Student: What part of the target does the binder cover?

Tutor: A largely helical face of a GAF domain-containing protein from Actinomycetes, rich in leucine and valine, with polar side chains among them and around the rim. Every structure and outcome here comes from computation, with nothing measured experimentally.

Student: The target sequence is: MSELVASQATVERRLLQSVVDVARYAFGAAASSIFLVDPATGELVFEAVSGQGGSRLVGTRFPPGTGIAGWVASSGQSLLVDDLSASPQFARDAAASTDYVPNSLMAAPLFTADGVIGVLEVLDRGATAVRVTADVELFDLLADQAAIGLELLTRLRLGGMDQRSDRALRLLEAVESMLATSHG

The starting binder, a three-helix minibinder of 68 residues, is: GLSEEQKAIIIPLLALFDILFYFRDLLSEEAREKLEEKYKKFKEKYGEETIEEVKEEYRKYIDEEKKR

The predicted pose of the binder on its target:
Amino acid sequence: MSELVASQATVERRLLQSVVDVARYAFGAAASSIFLVDPATGELVFEAVSGQGGSRLVGTRFPPGTGIAGWVASSGQSLLVDDLSASPQFARDAAASTDYVPNSLMAAPLFTADGVIGVLEVLDRGATAVRVTADVELFDLLADQAAIGLELLTRLRLGGMDQRSDRALRLLEAVESMLATSHG
Amino acid sequence: GLSEEQKAIIIPLLALFDILFYFRDLLSEEAREKLEEKYKKFKEKYGEETIEEVKEEYRKYIDEEKKR
């Protein structure tokens, strides 16, 4: 077998797409997206989308600090908002420009050694989601999957690999905890 | 049948394992050993048959998504 050489960019896209597909499935959501922060401009760039809007949104850019995703990117804190009509931080015009305005949103940062490089979002999670506390833990796990995958792909090019083992070990410890408690 | 809790947890964990196994050559020997250990525990907790059922359900979900 020779897997036809997939470019690193292609593997990166498949990784991020897998994460948003898994997030949408796990939460029964209307949509899930990953934004990456353009390091040169600070803009939020749609890099992967599952659900409403679909792949047509990929490449769409929002100004730095836009909406809840912008707040998560700058603060490094996860956020769950069950009623966006009451949230002054929700960038309603930006959501409308994507042809879908959600009522609820979960967002978590993609943390790496270089800081927050992106944001995972889930829009309008469904009634089949687990309890709120377990939802946050599972959602953070998915964001961490994207982050470690990107670190491993990026650091391949730079040759500095052993730091990734420590992060992988910490994520595997989190898995053990989830297996022991199931929820919350 | 599978509980909604089992469905909500199994696919995210499988995805994490897939990522780590894909990159296994970049991991230390300690991390690879822990990866194998935790994957074994995951399979023991849920059972191979349950995991395969959830994987197939997820594959059908993804296939329907691609038709859009």
């Amino acid at each position: 077998m020779s897997e036809l050489v997939a470019s690193q960019a292609t593997v990166e896209r498949r990784l991020l797409q897998s994460v948003v597909d898994v997030a949408r499935y796990a939460f029964g959501a209307a949509a899930s997206s990953i934004f990456l922060v353009d390091p040169a401009t600070g803009e939020l760039v749609f890099e992967a989308v599952s659900g409403q809007g679909g792949s047509r949104l990929v490449g769409t850019r929002f100004p730095p600090g836009t909406g809840i995703a912008g707040w998560v990117a700058s603060s490094g804190q996860s956020l769950l908002v069950d009623d966006l009509s009451a949230s002054p931080q929700f960038a309603r015009d930006a959501a409308a420009s994507t042809d879908y305005v959600p009522n609820s949103l979960m967002a978590a940062p993609l943390f790496t050694a270089d800081g927050v490089i992106g944001v995972l979002e889930v829009l309008d999670r469904g009634a089949t989601a687990v309890r709120v506390t377990a939802d946050v833990e599972l959602f953070d796990l998915l964001a961490d999957q994207a982050a470690i995958g990107l670190e491993l792909l990026t650091r391949l090019r730079l040759g500095g690999m052993d730091q990734r083992s420590d992060r992988a070990l910490r994520l595997l410890e989190a898995v053990e905890s989830m297996l022991a408690t199931s929820h919350g | 049948g599978l509980s909604e809790e089992q469905k909500a947890i199994i696919i995210p964990l499988l995805a994490l394992f897939d990522i780590l196994f894909y990159f296994r050559d970049l991991l230390s020997e300690e991390a690879r050993e822990k990866l194998e250990e935790k994957y074994k525990k995951f399979k023991e907790k849920y059972g191979e048959e349950t995991i395969e059922e959830v994987k197939e359900e997820y594959r059908k979900y993804i296939d329907e998504e691609k038709k859009r």

With that as the baseline, what about tyrosine in place of Ala15, which grazes target Val22 and Gln145 from the binder's first helix?

Tutor: Predicted binding is about the same. The binder sits differently, with the tyrosine against target Val175 and Met178, perhaps because the ring does not fit the original site. We keep alanine.

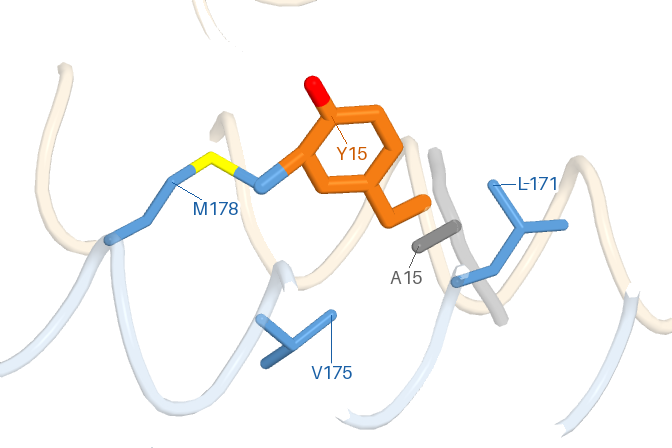
Tyrosine in place of Ala15 near target Val175 and Met178, with the old binder overlaid on the new pose (old side chain gray, new orange, target residues blue). In every panel, a dashed line is a polar contact in that particular model; the discussion ignores those that don't recur across predictions.

Student: In the third helix, Tyr58 lies against target Val22 and Tyr25 and hydrogen-bonds to the Val22 backbone. What does glutamate do there?

Tutor: Predicted affinity hardly moves, so tyrosine stays. The pose changes again, leaving the glutamate just brushing target Leu171. With the binder rearranged, this says little about what the ring contributes.

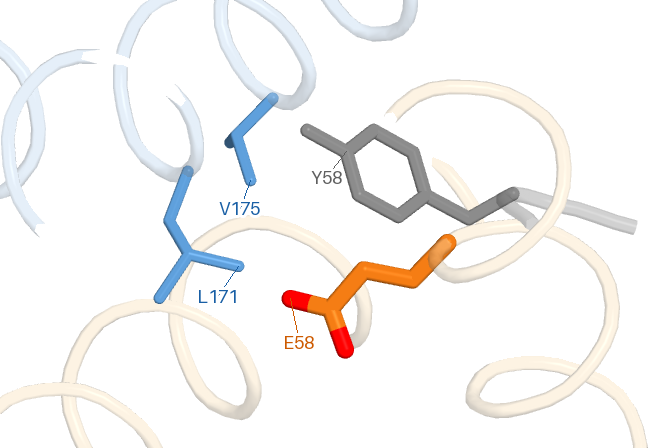
Glutamate in place of Tyr58 near target Leu171 and Val175, with the old binder overlaid on the new pose.

Student: Phe23, in the first helix, rests on target Leu152 and Leu153. How does isoleucine compare?

Tutor: That design is predicted to bind more weakly and is set aside. Isoleucine reaches only Leu152, and binder Ile19 loses touch with target Gln145. A side chain that branches so near the backbone may be poorly shaped to span both leucines.

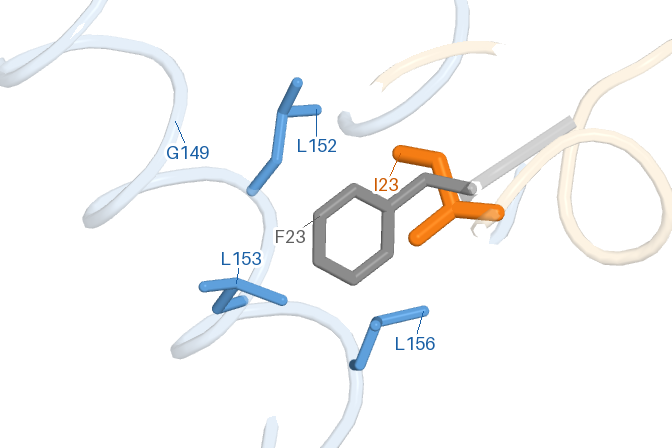
Isoleucine in place of Phe23, with target Leu152 and Leu153.

Student: And phenylalanine in place of Glu65? That third-helix glutamate forms a salt bridge with target Arg24 and a hydrogen bond to the Gly51 backbone.

Tutor: Predicted affinity falls sharply. The ring finds no lasting partner, and although binder Phe17 picks up target Val175, both polar links are gone. This edge probably needs a charge complementary to the arginine, so glutamate stays.

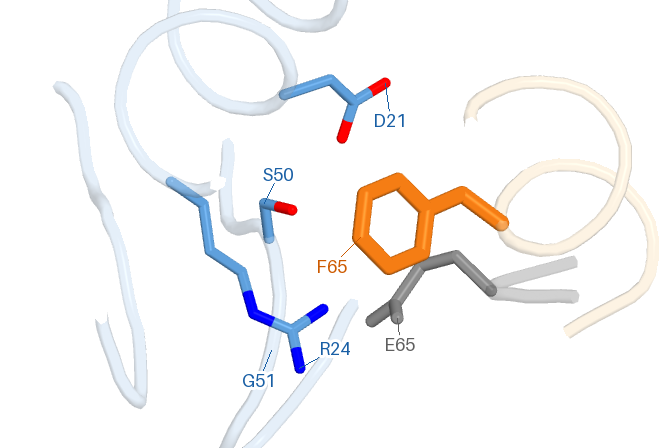
Phenylalanine in place of Glu65, with target Arg24 and Gly51.

Student: Pro12, in the first helix, touches target Val22, Ala26, Leu138 and Leu142, and its backbone hydrogen-bonds to Gln145. What happens with valine?

Tutor: Predicted binding is much stronger, and this design becomes the baseline. Valine keeps Leu138, Leu142 and the hydrogen bond. Binder Ile9 gains target Leu138 and binder Tyr61 gains target Arg24, while binder Ala31 leaves target Ser165. Proline lacks the amide hydrogen that helical bonding needs, so removing it may let the helix settle better.

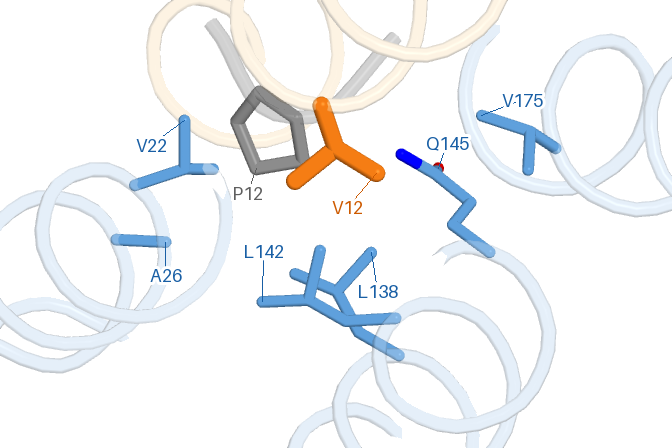
Valine in place of Pro12, with target Leu138, Leu142 and Gln145.

Student: Back to Ala15 and its faint contact with target Val22 and Gln145. What about asparagine?

Tutor: Predicted affinity rises, so asparagine joins Val12 in the baseline. It hydrogen-bonds to target Ser18 and Gln145 while leaning on Val22. A compact amide seems to suit this partly polar spot, supplying bonds that alanine's methyl cannot.

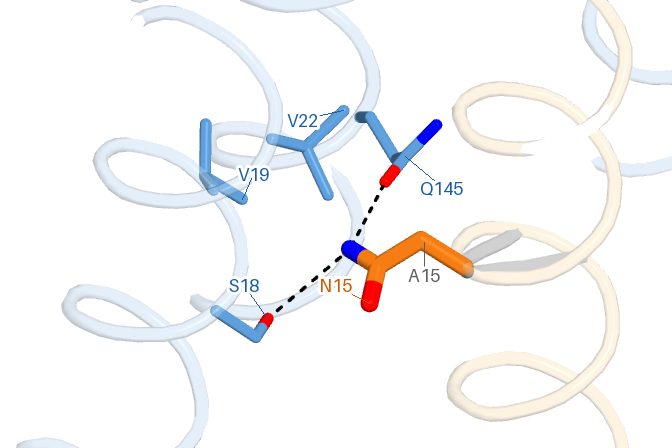
Asparagine in place of Ala15, with target Ser18, Val22 and Gln145.

Student: Next door, Leu16 contacts target Gln145, Leu171 and Leu172. How does phenylalanine fare?

Tutor: The replacement is predicted to be harmless, without helping. It keeps those partners and adds target Ile148, while binder Leu13 reaches target Leu172. The site apparently has room for a ring but is served well enough by leucine, which remains.

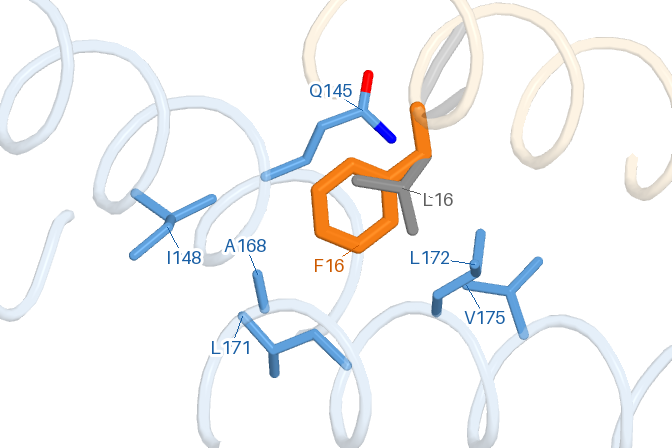
Phenylalanine in place of Leu16, with target Gln145, Ile148, Leu171 and Leu172.

Student: What about leucine in place of Ile62, which sits against target Asp21 from the third helix?

Tutor: Predicted binding is essentially unchanged, as is the baseline. Leucine meets the same aspartate, and binder Tyr61 gains a hydrogen bond to the backbone of target Arg24. Neither isomer can pair with the aspartate's charge, which may make them interchangeable.

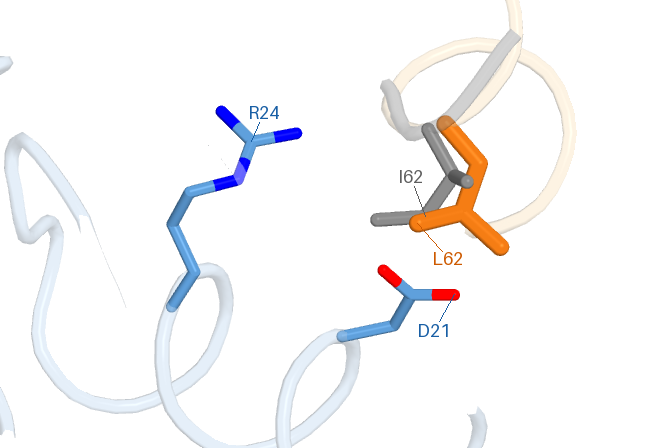
Leucine in place of Ile62, with target Asp21 and Arg24.

Student: Suppose Phe23, on target Leu152 and Leu153, becomes tryptophan?

Tutor: It is predicted to bind about as tightly, and we keep phenylalanine. The larger ring holds both leucines and extends to target Val11. Covering the leucine pair seems to matter more than reaching beyond it.

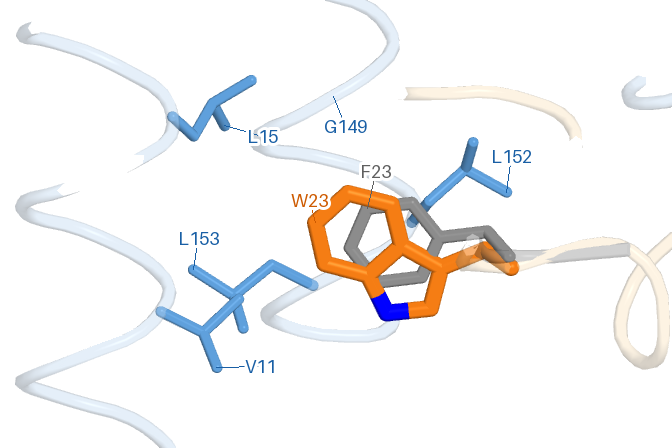
Tryptophan in place of Phe23, with target Val11, Leu152 and Leu153.

Student: Ile19, a turn earlier, touches target Leu15 and Gln145. What does leucine do?

Tutor: Predicted affinity holds steady. Leucine keeps Gln145 and trades Leu15 for target Gly149, plausibly an even exchange between similar hydrophobic side chains. Isoleucine stays.

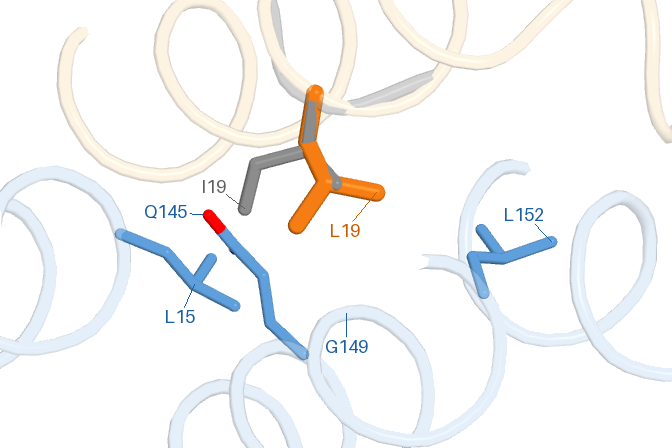
Leucine in place of Ile19, with target Leu15, Gln145 and Gly149.

Student: And leucine in place of Phe23, against that same pair, target Leu152 and Leu153?

Tutor: Predicted binding is comparable, so the baseline stands. Leucine touches both, plus target Gly149. Binder Leu27 gains target Leu152 and Ser165, and binder Asn15 closes on target Ser18. Binder Ile19 loses Gln145, as it does with isoleucine at 23, so isoleucine's failure to reach Leu153 looks the likelier cause of its weaker prediction. An aromatic ring appears optional.

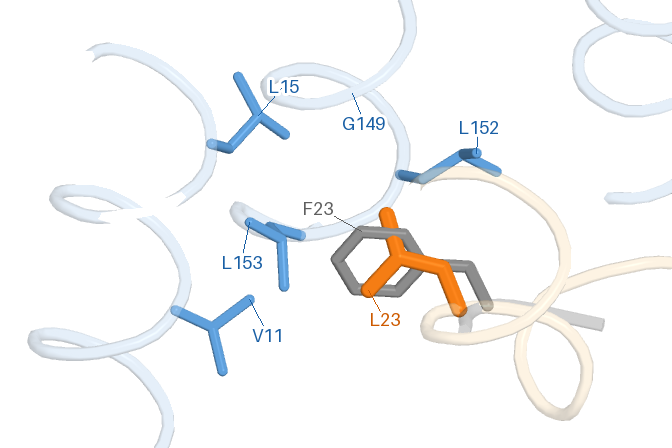
Leucine in place of Phe23, with target Gly149, Leu152 and Leu153.

Student: In the second helix, Leu35 now only skims target Leu169 and Leu172. What if it is alanine?

Tutor: The replacement is predicted to be neutral and is not kept. Alanine skims the same residues, and far away binder Gln6 meets target His183. The leucine probably adds little to this interface.

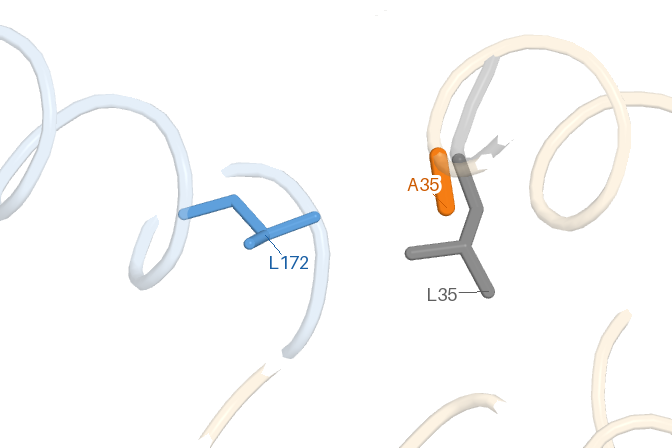
Alanine in place of Leu35, with target Leu172.

Student: Val12 now contacts target Val22, Leu138, Leu142 and Val175, with its backbone bonded to Gln145. What about alanine there?

Tutor: Predicted affinity stays about level. The hydrophobic contacts go, the backbone bond survives, and binder Asn15 nestles against target Ser18. This suggests that the earlier gain owes more to removing proline than to valine's packing. Valine remains in the baseline.

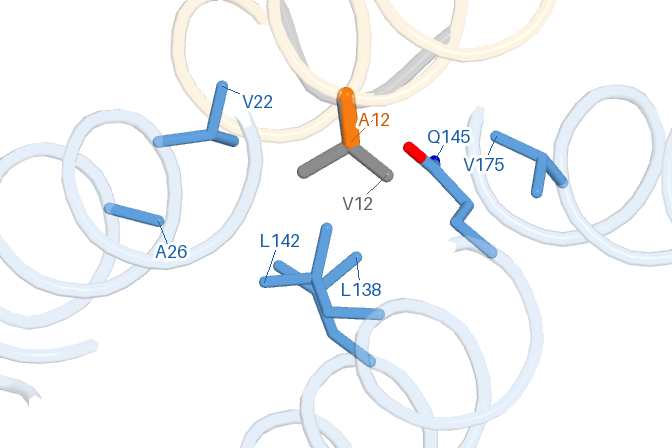
Alanine in place of Val12, with target Val22, Leu138, Leu142, Gln145 and Val175.

Student: Lys45, in the second helix, has no persistent target contact in the baseline. Does alanine change anything?

Tutor: Predicted binding is much the same. Alanine has no stable partner either, so there is presumably little to lose or gain. Lysine stays.

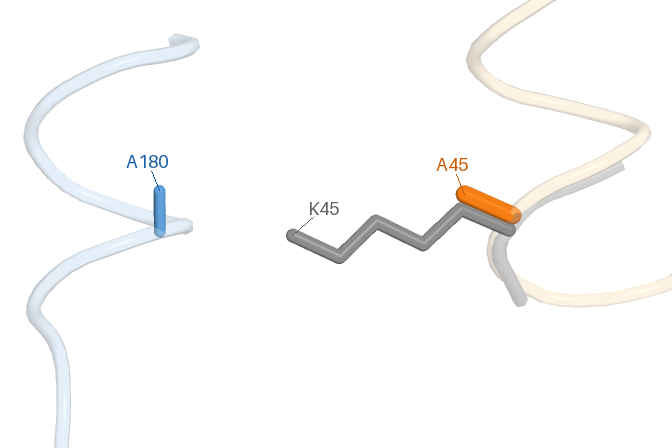
Alanine in place of Lys45, with target Ala180.

Student: What about leucine in place of Glu5, which meets target Ser182 from the start of the first helix?

Tutor: This design is predicted to bind no more tightly or weakly. Leucine turns to target Ala134 instead, apparently swapping one peripheral contact for another, and we keep glutamate.

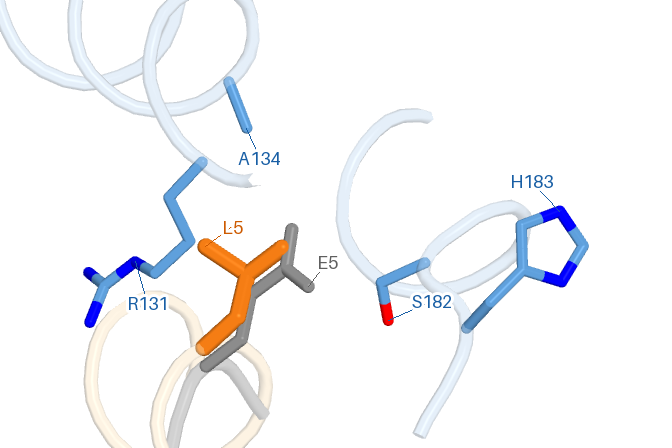
Leucine in place of Glu5, with target Ala134 and Ser182.

Student: Ser28, in the loop after the first helix, touches target Met161 and makes a backbone hydrogen bond to Ser165. How does asparagine do?

Tutor: Predicted affinity is little changed, so serine stays. Asparagine preserves both interactions and adds a hydrogen bond to target Asp162. If that bond is exposed, it may merely replace one to water.

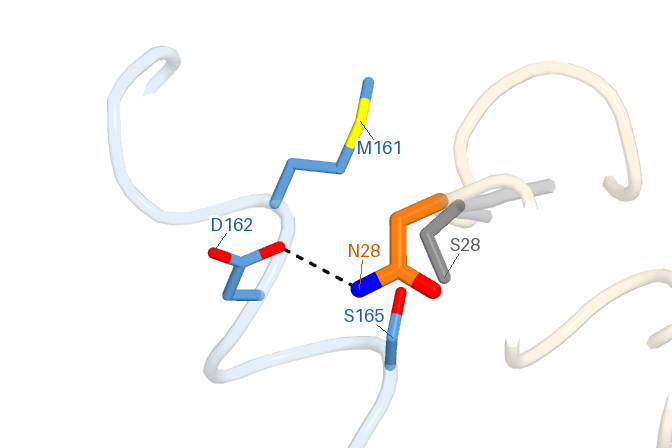
Asparagine in place of Ser28, with target Met161, Asp162 and Ser165.

Student: Its neighbor Leu27 lightly brushes target Met161, Ser165 and Ala168. What happens with phenylalanine?

Tutor: The replacement is predicted neither to stabilize nor to destabilize the complex. The ring settles on target Leu152 and Ser165, and the contacts do not explain why that brings no gain. Leucine remains.

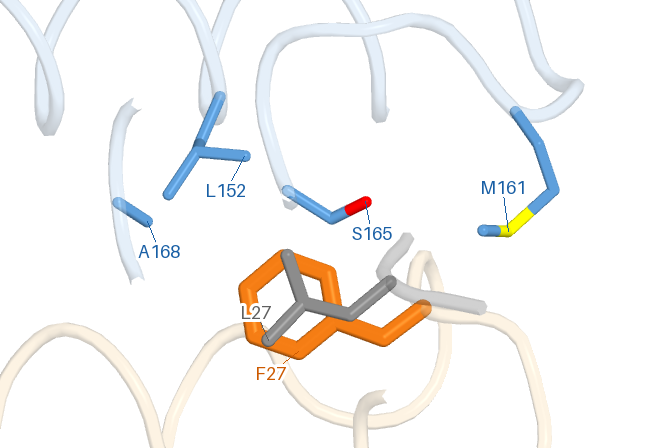
Phenylalanine in place of Leu27, with target Leu152 and Ser165.

Student: And histidine in place of Phe17, which lies on target Leu172 from the first helix?

Tutor: Predicted binding is again similar, and the baseline is unchanged. Histidine keeps Leu172, which binder Leu13 now touches too. A smaller, more polar ring seems able to cover the same surface.

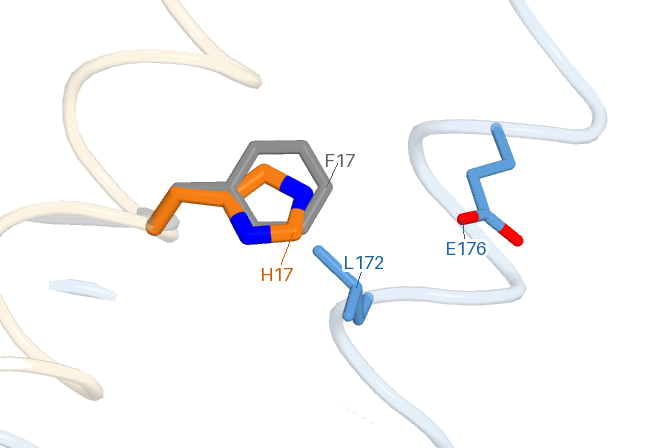
Histidine in place of Phe17, with target Leu172 and Glu176.

Student: Which design comes out best overall?

Tutor: The one with valine in place of Pro12 and asparagine in place of Ala15. It is predicted to bind much more tightly than the start, and its modelled interface is confident.

Its sequence is: GLSEEQKAIIIVLLNLFDILFYFRDLLSEEAREKLEEKYKKFKEKYGEETIEEVKEEYRKYIDEEKKR

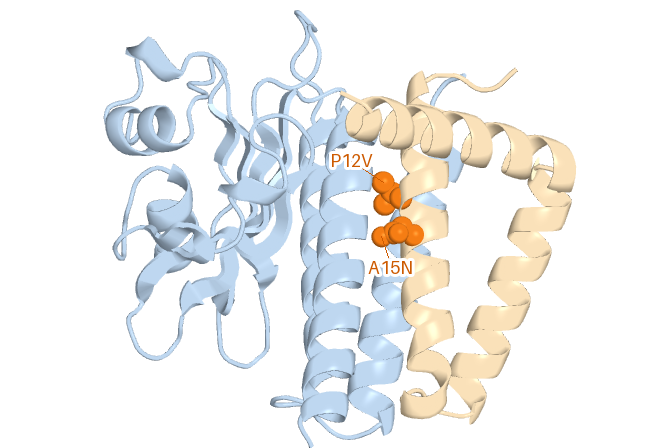
The final complex, with the target pale blue, the binder pale orange and the changed side chains, Val12 and Asn15, as orange spheres.

Student: So what does this target want from a binder?

Tutor: The predictions favor a proline-free first helix laid along its hydrophobic face. At binder position 12, valine or alanine serves, with the backbone bonded to target Gln145. Position 15 favors a compact polar side chain, asparagine, that links target Ser18 and Gln145.

Binder positions 16 and 19 accommodate the hydrophobic side chains tried, while position 23 needs one that spans target Leu152 and Leu153, as phenylalanine, leucine and tryptophan do. On the third helix, the predictions favor keeping Glu65 paired with target Arg24. Binder Tyr58 on target Val22 and Tyr25, and binder Lys38 paired with target Glu176, also belong to the modelled interface, though their individual worth is unsettled.

The choices to avoid are proline at 12, isoleucine at 23 and phenylalanine at 65. Tyrosine at 15 and glutamate at 58 shift the pose without predicted benefit, and extra bulk or an added hydrogen bond at the margins does not by itself raise predicted affinity.